# Designing a minibinder for a tail assembly chaperone

The target was a tail assembly chaperone: MATDKPTVHYSTAKLSKESKDVDPFRVALSNSKVITFPDLMALESEEAEELLDRIEQLRSTWNVLDDWLSKEDAALLRAEKLTRAQLLRLMKTASKYYQDEYADLGEAAASAR

The starting minibinder was: SDAELKIALLELMLAHVQLSYGKLSEAFDASGDGEERESLRAQMKMAQYIMSVYRKEIQKIKDAM

Here is the predicted structure of the unmutated complex.
């Protein structure tokens, strides 16, 4: 006797439900448009592997930003024409946002909230 | 310098993944035994691996400075 249906042990829809998203850093540009630095953990696995490969051969910060940001957001950021010092400051500010959010997770846990 | 910008970008990507790890760890601590808990454990291991890659690349650039 053949069964009418195969047993299904898992689904990709369940994987989507189990993901935990980070609230991305958002930057308001001089023209009031807003860009985001997308969640690196939400990249499809092939895209994530390609990004890691490009980092090992990193010739230009902009090549990595073009791959990480959406095409629209990368174009908007390029249009700001930031100096090297300004771009460096922006990246360090974004880093501090994520570091502060991470530290806040520890404080919330300690206060038993 | 070019090295400073590269390090800053990698540190940003590292900080991003570290926050993702923290969120996964909170969900893991709140989860009960089952498939969700094992999925969270696997995602945390992936985040740790990615962070290790970024840390290695940062150190390589610093060593070449």
């Amino acid at each position: 006797m053949a069964t009418d249906k195969p047993t299904v042990h898992y689904s990709t829809a369940k994987l989507s439900k189990e993901s935990k998203d980070v609230d991305p850093f958002r930057v308001a540009l001089s023209n009031s448009k807003v860009i985001t630095f997308p969640d690196l953990m939400a990249l499809e696995s092939e895209e994530a592997e390609e990004l890691l490969d490009r980092i090992e051969q990193l010739r230009s910060t902009w090549n990595v930003l073009d791959d990480w940001l959406s095409k629209e957001d990368a174009a908007l950021l390029r249009a700001e024409k930031l100096t090297r010092a300004q771009l460096l400051r922006l990246m360090k500010t974004a880093s501090k946002y994520y570091q502060d959010e991470y530290a806040d997770l520890g404080e919330a846990a300690a206060s038993a909230r | 310098s070019d090295a400073e910008l590269k390090i800053a970008l990698l540190e940003l990507m590292l900080a991003h993944v570290q926050l993702s790890y923290g969120k996964l760890s909170e969900a893991f601590d709140a989860s009960g035994d089952g498939e969700e808990r094992e999925s969270l454990r696997a995602q945390m291991k992936m985040a740790q691996y990615i962070m290790s890659v970024y840390r290695k690349e940062i150190q390589k650039i610093k060593d070449a400075m």

Every structure described here, and every gain, loss or lack of change, was computed rather than measured.

## The first helix and the polar edge of the second

The first round made three binder swaps: Asp2→Asn, Leu9→Tyr and Glu26→Arg. Asp2 had formed a salt bridge with target Arg84, Leu9 had nestled among target Thr61, Val64, Leu65, Trp68 and Met91, and Glu26 had touched target Leu105. Predicted affinity decreased sharply, with no reliable pose, so the start remained the running best. Tyrosine may have been too large for that mostly hydrophobic pocket.

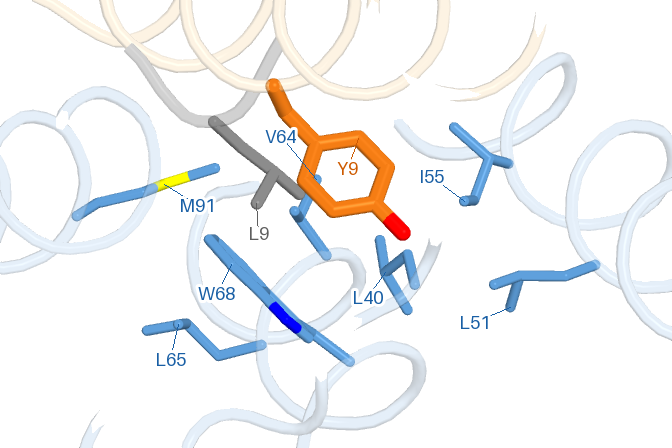
Leu9→Tyr, old side chain gray and new orange, with target residues including Val64, Trp68 and Met91 in blue. These views use one predicted model apiece and draw its polar contacts as dashes; the text goes by what most predictions agree on, which may be fewer bonds.

Next came Ala15→Glu, Leu19→Gly and Glu35→Arg. Ala15 had grazed target Ser95, Tyr98 and Gln99, Leu19 had lain against target Val22, Tyr98, Glu101, Tyr102 and Leu105, and Glu35 had paired with target Lys14. The calculation strongly disfavored the set and could not place it confidently. Glycine plausibly cost both packing and helix stability.

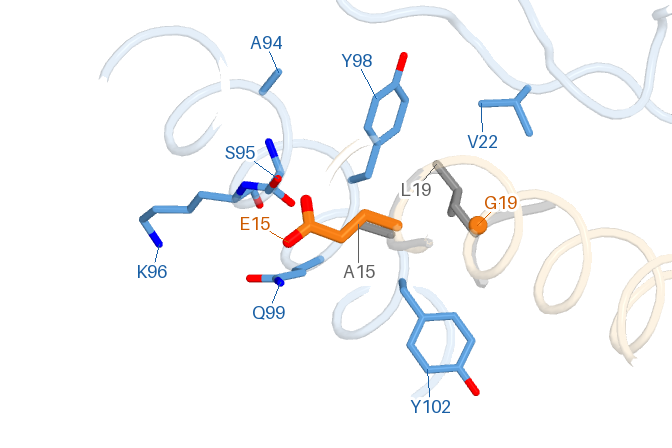
Leu19→Gly and Ala15→Glu, overlaid on the earlier pose near target Val22, Tyr98 and Tyr102.

Glu36→Thr and Ser39→Asn altered two neighbors of target Glu18, the first resting against it and the second hydrogen-bonded to it. The pair was predicted to be harmless but offered no gain and was not kept. Both interactions survived, which probably explained the tolerance.

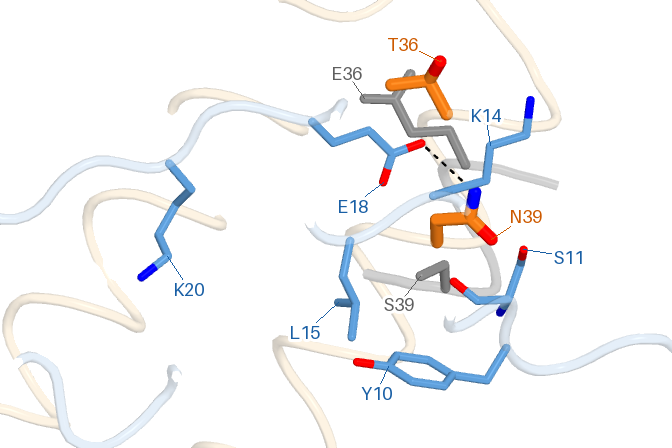
Ser39→Asn and Glu36→Thr beside target Lys14, Leu15 and Glu18.

Round four combined Lys6→Ile, Ser20→Leu and Lys23→Tyr. Lys6 had hydrogen-bonded to the backbone of target Leu58, Ser20 had touched target Met41, and Lys23 had brushed target Asp21, Val22 and Leu105. These swaps were predicted to weaken binding greatly. No dependable complex emerged to assign blame, although isoleucine's side chain could not have replaced lysine's hydrogen bond.

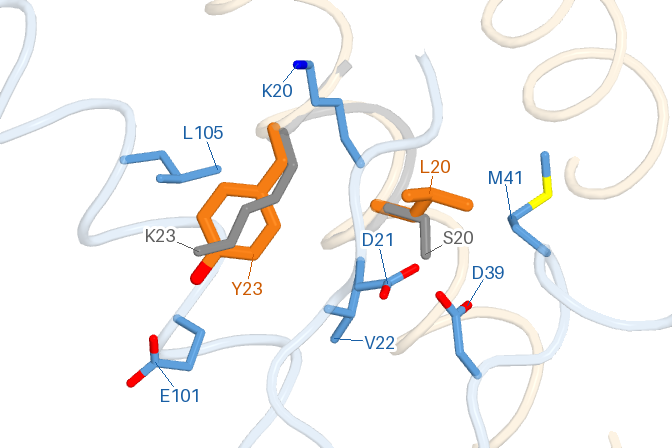
Lys23→Tyr and Ser20→Leu on the earlier pose, with target Asp21, Val22 and Met41.

Ala15→Tyr and Glu35→Asn revisited the light contact near target Tyr98 and the salt bridge to target Lys14. A large decrease in predicted affinity followed, leaving the binder's placement uncertain. Position 15 perhaps had little room beside the target helix.

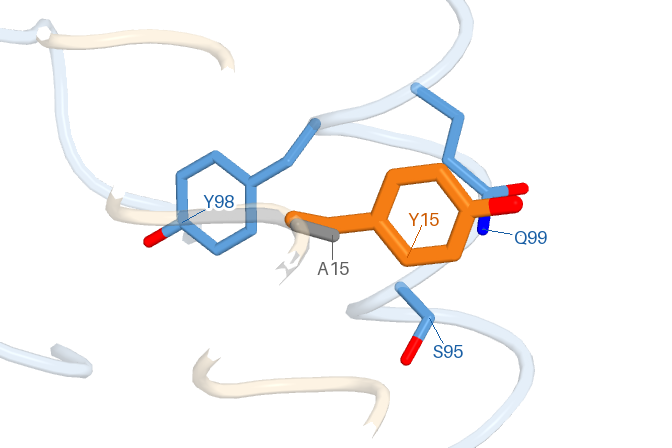
Ala15→Tyr on the earlier pose, facing target Ser95, Tyr98 and Gln99.

In round six, Glu4→Arg, Leu10→Ala and Glu36→Tyr replaced residues touching target Leu88, Ile55 and Glu18, respectively. The combination was predicted to be very harmful and gave no trustworthy structure. Lost hydrophobic contact at binder position 10 was one possible cause.

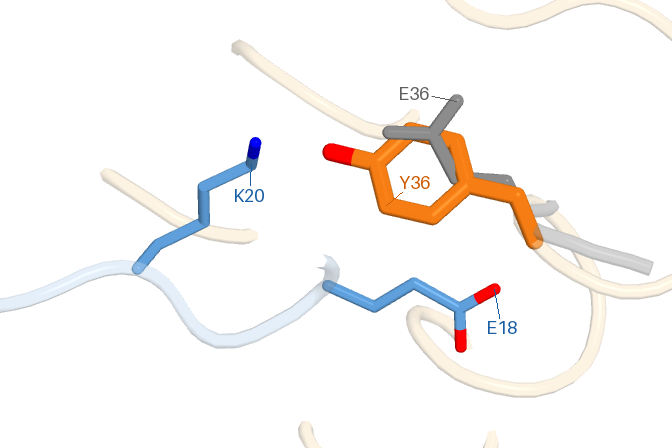
Glu36→Tyr on the earlier pose, near target Glu18 and Lys20.

Glu35→Gln and Ser39→Arg then changed the salt-bridge partner of target Lys14 and the hydrogen-bond partner of target Glu18. Predicted affinity held about level, and the running best stood. Gln35 found no steady partner, while Arg39 formed a salt bridge with target Glu18 and a hydrogen bond with target Tyr10. The gains may have offset the loss.

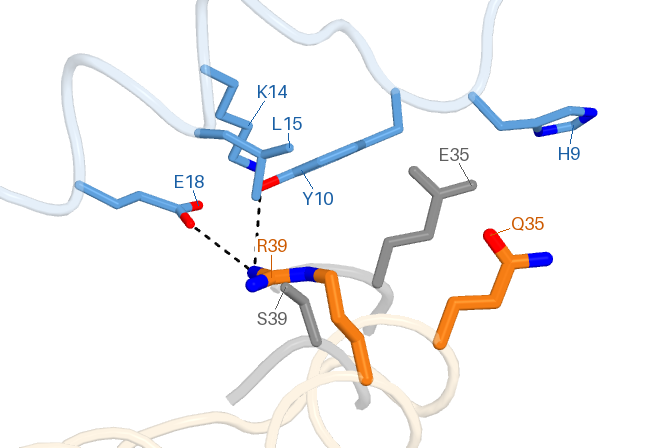
Ser39→Arg and Glu35→Gln with target Tyr10, Lys14 and Glu18.

## Along the target helix bearing Met91

Round eight brought Leu5→Trp, Lys6→Phe and Ser39→Ile. Leu5 had leaned on target Leu87, Leu88 and Met91, while Lys6 and Ser39 had hydrogen-bonded to target Leu58 and Glu18. The calculation disfavored the variant. Trp5 hydrogen-bonded to target Thr61 and Phe6 lay along target Arg59, Ser60, Thr61 and Val64, but both original hydrogen bonds disappeared. The new aromatic contacts apparently did not compensate.

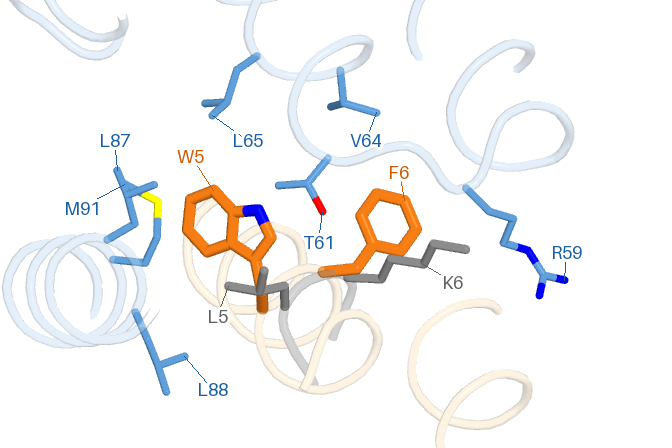
Leu5→Trp and Lys6→Phe among target Arg59, Thr61, Leu87 and Met91.

Glu4→Arg and Leu9→Tyr returned, now with Glu11→Arg. The originals had touched target Leu88, filled the pocket by target Trp68 and skimmed target Ser95, respectively. Predicted affinity decreased steeply, with no convincing binding arrangement. This again suggested crowding at position 9, though tyrosine was never tested alone.

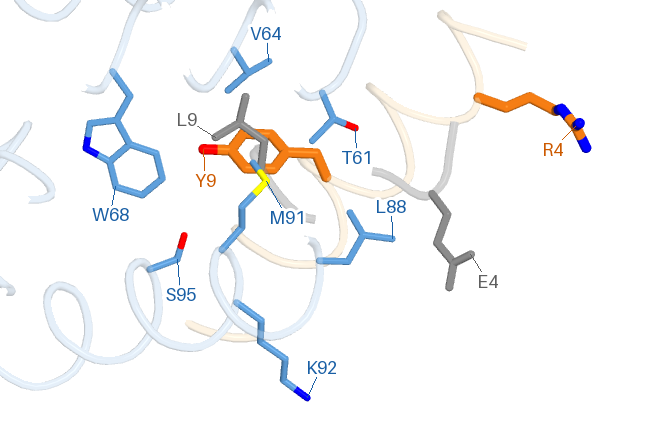
Leu9→Tyr and Glu4→Arg with target Val64, Trp68, Leu88 and Met91.

Round ten paired Ala15→Ser, at the light contact near target Tyr98, with Glu36→Pro, beside target Glu18. It was predicted to weaken binding. Ser15 sat much as alanine had, but Pro36 met target Tyr10, and the binder lost Glu35's salt bridge and Ser39's hydrogen bond. Proline may have distorted the second helix.

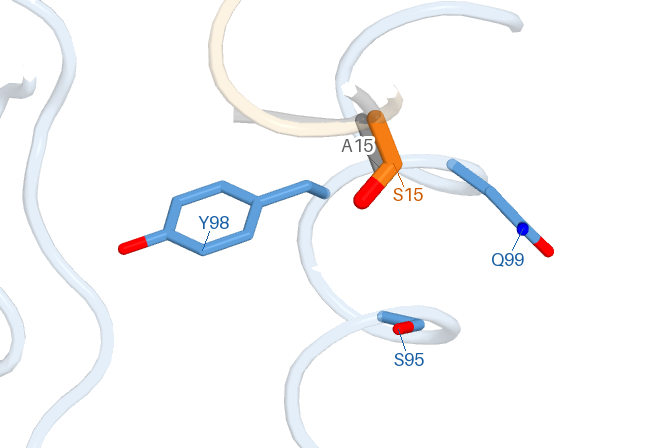
Ala15→Ser beside target Ser95, Tyr98 and Gln99.

Then came Leu5→Ala, Gly22→Gln and Glu26→Phe. Leu5 had covered the patch around target Leu87, Gly22 had just reached target Tyr102 and Leu105, and Glu26 had rested on that same leucine. The calculation heavily disfavored the trio and yielded no credible pose. Alanine possibly left too much of the patch uncovered.

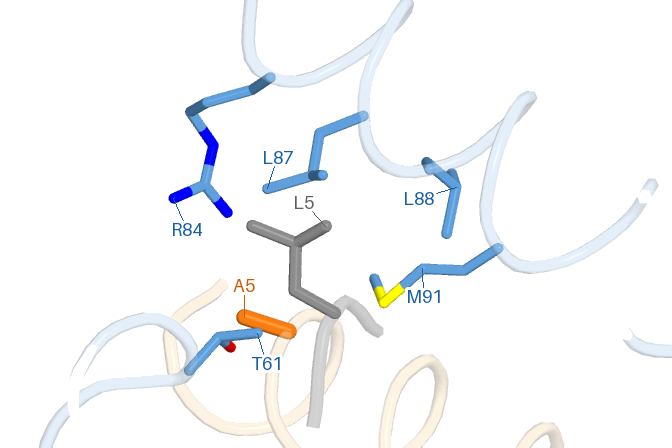
Leu5→Ala on the earlier pose, opposite target Leu87, Leu88 and Met91.

Ala8→Pro, Leu10→Phe and Glu11→Leu changed residues that had touched target Met91, Ile55 and, faintly, Ser95. Binding was predicted to weaken severely, and the complex was unresolved. Proline, which interrupts a helix's backbone hydrogen bonding, was a natural suspect.

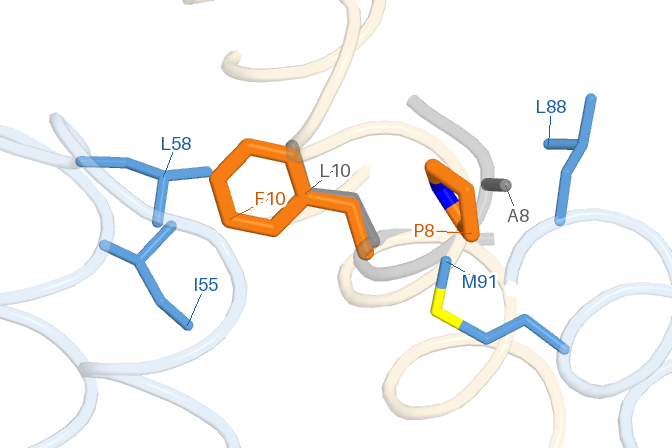
Ala8→Pro and Leu10→Phe on the earlier pose, with target Ile55, Leu58 and Met91.

Round thirteen tried Ser1→Asp, Ala8→Trp and Leu10→Ile. Ser1 had made a backbone hydrogen bond with target Arg84, and the others had met target Met91 and Ile55. The decrease in predicted affinity was large, with no reliable fit. Tryptophan probably needed more space than position 8 offered.

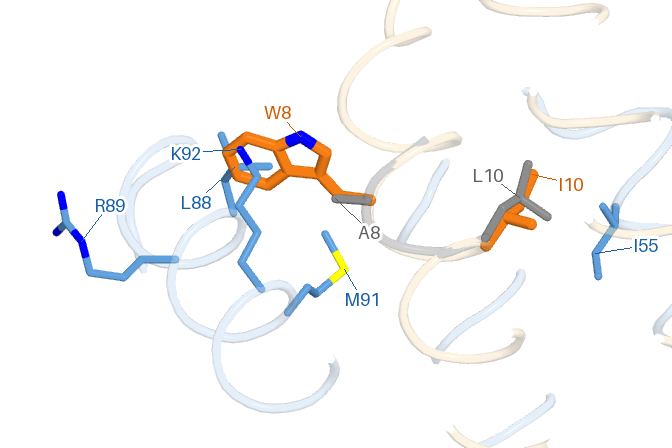
Ala8→Trp and Leu10→Ile on the earlier pose, near target Ile55, Leu88 and Met91.

## Both helices and the middle of the interface

Glu4→Asn came next, with Glu57→Gln. Glu4 had touched target Leu88, while Glu57 had lain against target Ile55 and the similarly charged Glu56. Predicted affinity increased, and this became the running best. Gln57 kept both contacts and hydrogen-bonded to the backbone of target Ile55, whereas Asn4 only grazed target Leu88. Trading charge repulsion for a hydrogen bond seemed the likeliest benefit, though neither swap was isolated.

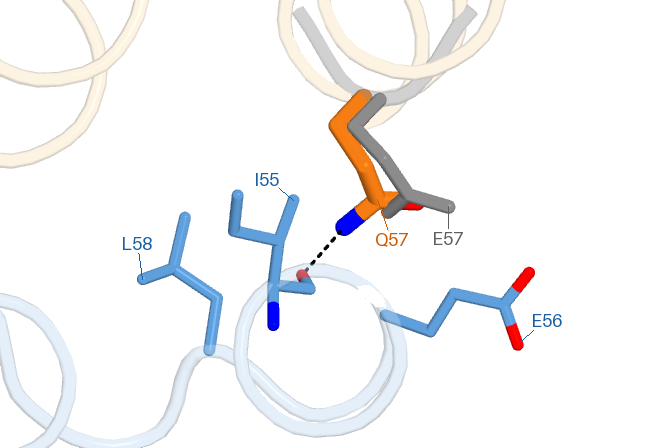
Glu57→Gln beside target Ile55, Glu56 and Leu58.

On that background, Ala8→Met and Gln57→Thr altered the contact with target Met91 and the hydrogen bond to target Ile55. The pair was strongly disfavored by the calculation, which settled on no clear pose. Methionine may have crowded position 8, and threonine may have been too short to preserve the bond.

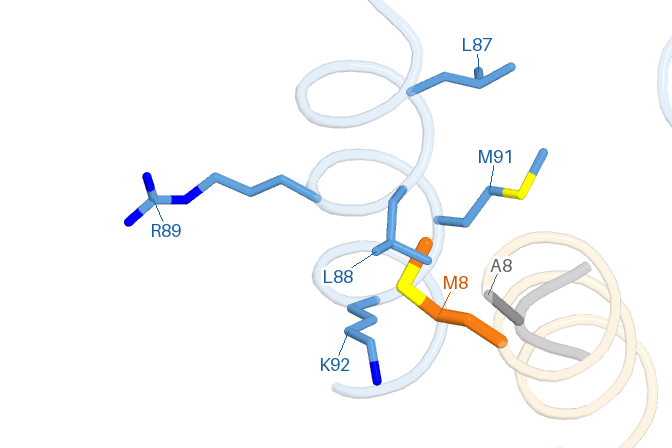
Ala8→Met on the earlier pose, against target Leu88, Met91 and Lys92.

Round sixteen made Leu19→Arg and Glu35→Leu. Leu19 had sat among target Val22, Tyr98, Tyr102 and their neighbors, while Glu35 had no steady partner in the running best. These swaps were predicted to be very harmful, leaving the docking uncertain. Like glycine earlier, arginine was probably a poor substitute for leucine's hydrophobic packing.

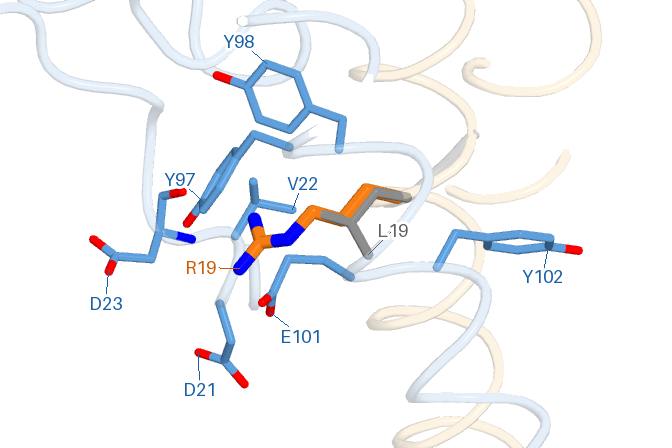
Leu19→Arg on the earlier pose, among target Val22, Tyr98, Glu101 and Tyr102.

His16→Asn, Glu26→Ile and Ile50→Trp followed. His16 had rested against target Asp39, Leu40 and Tyr98, while Glu26 and Ile50 had only brushed target Leu105 and Met41, respectively. The calculation favored this set, and all three swaps joined the running best.

Asn16 hydrogen-bonded to target Tyr98 and the backbone of target Pro38 and Leu40, and nearby binder Ser20 gained a hydrogen bond to target Asp39. Ile26 packed against target Leu105 and Ala109, and Trp50 spread over target Ala48, Leu51 and Leu52. A compact amide matching the backbone and fuller hydrophobic coverage could both have helped, but their shares were unknown.

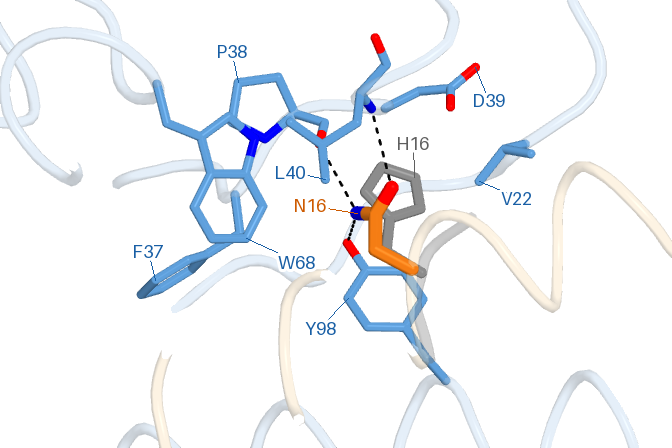
His16→Asn with target Pro38, Asp39, Leu40 and Tyr98.

Round eighteen introduced Lys23→Arg and Tyr49→Arg. Lys23 had hydrogen-bonded to the backbone of target Asp21 and touched target Val22 and Leu105, while Tyr49 had scarcely reached target Leu52. Predicted affinity was essentially unchanged, and neither swap was kept. Arg23 preserved lysine's contacts and added target Lys20, and Arg49 formed a salt bridge with target Glu49. The contacts did not explain the lack of gain.

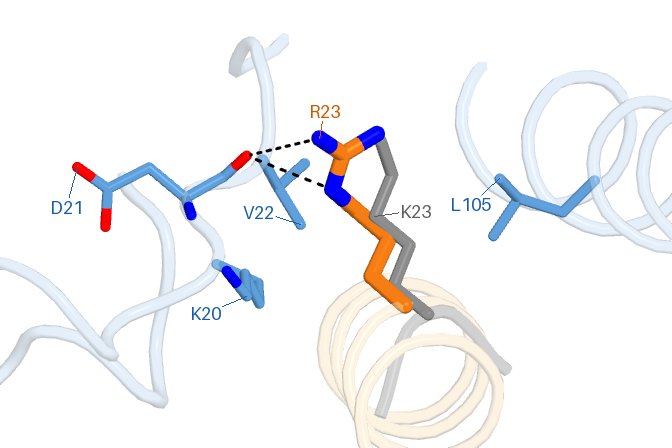
Lys23→Arg beside target Lys20, Asp21, Val22 and Leu105.

## The whole interface

The overall best came from round seventeen: SDANLKIALLELMLANVQLSYGKLSIAFDASGDGEERESLRAQMKMAQYWMSVYRKQIQKIKDAM

It carried Glu4→Asn, His16→Asn, Glu26→Ile, Ile50→Trp and Glu57→Gln. The calculation favored it strongly over the start and modelled its interface confidently.

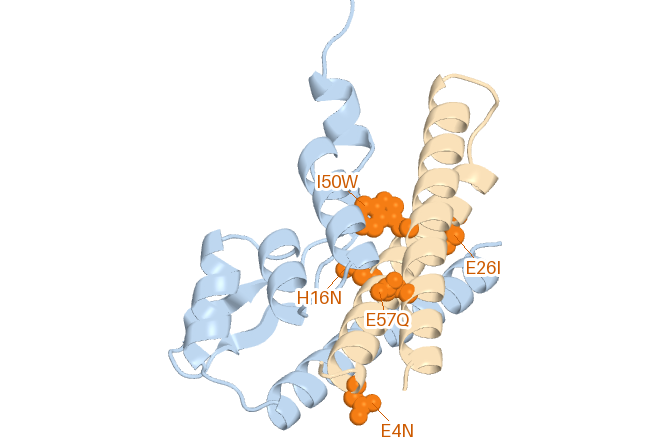
The final complex, target pale blue and binder pale orange, with side chains that differ from the start as orange spheres.

The predictions favored a first helix with a hydrophobic face. Binder Leu5, Leu9, Leu10, Leu12 and Met13 covered the surface around target Ile55, Trp68 and Met91, and Leu19 met target Tyr98 and Tyr102. Alanine stayed at binder positions 8 and 15, while Asp2 and Lys6 supplied polar links to target Arg84 and Leu58.

The favored combinations put neutral amides at binder positions 16 and 57, within reach of target backbone, and hydrophobic side chains at 26 and 50. Binder positions 23, 35, 36, 39 and 49 tolerated some polar substitutions without predicted gain.

Because swaps always came in groups, the warnings remained inferences. The predictions favored avoiding bulk at binder positions 8, 9 and 15, loss of the leucines at 5, 10 and 19, proline within either helix, and a negative charge facing target Glu56.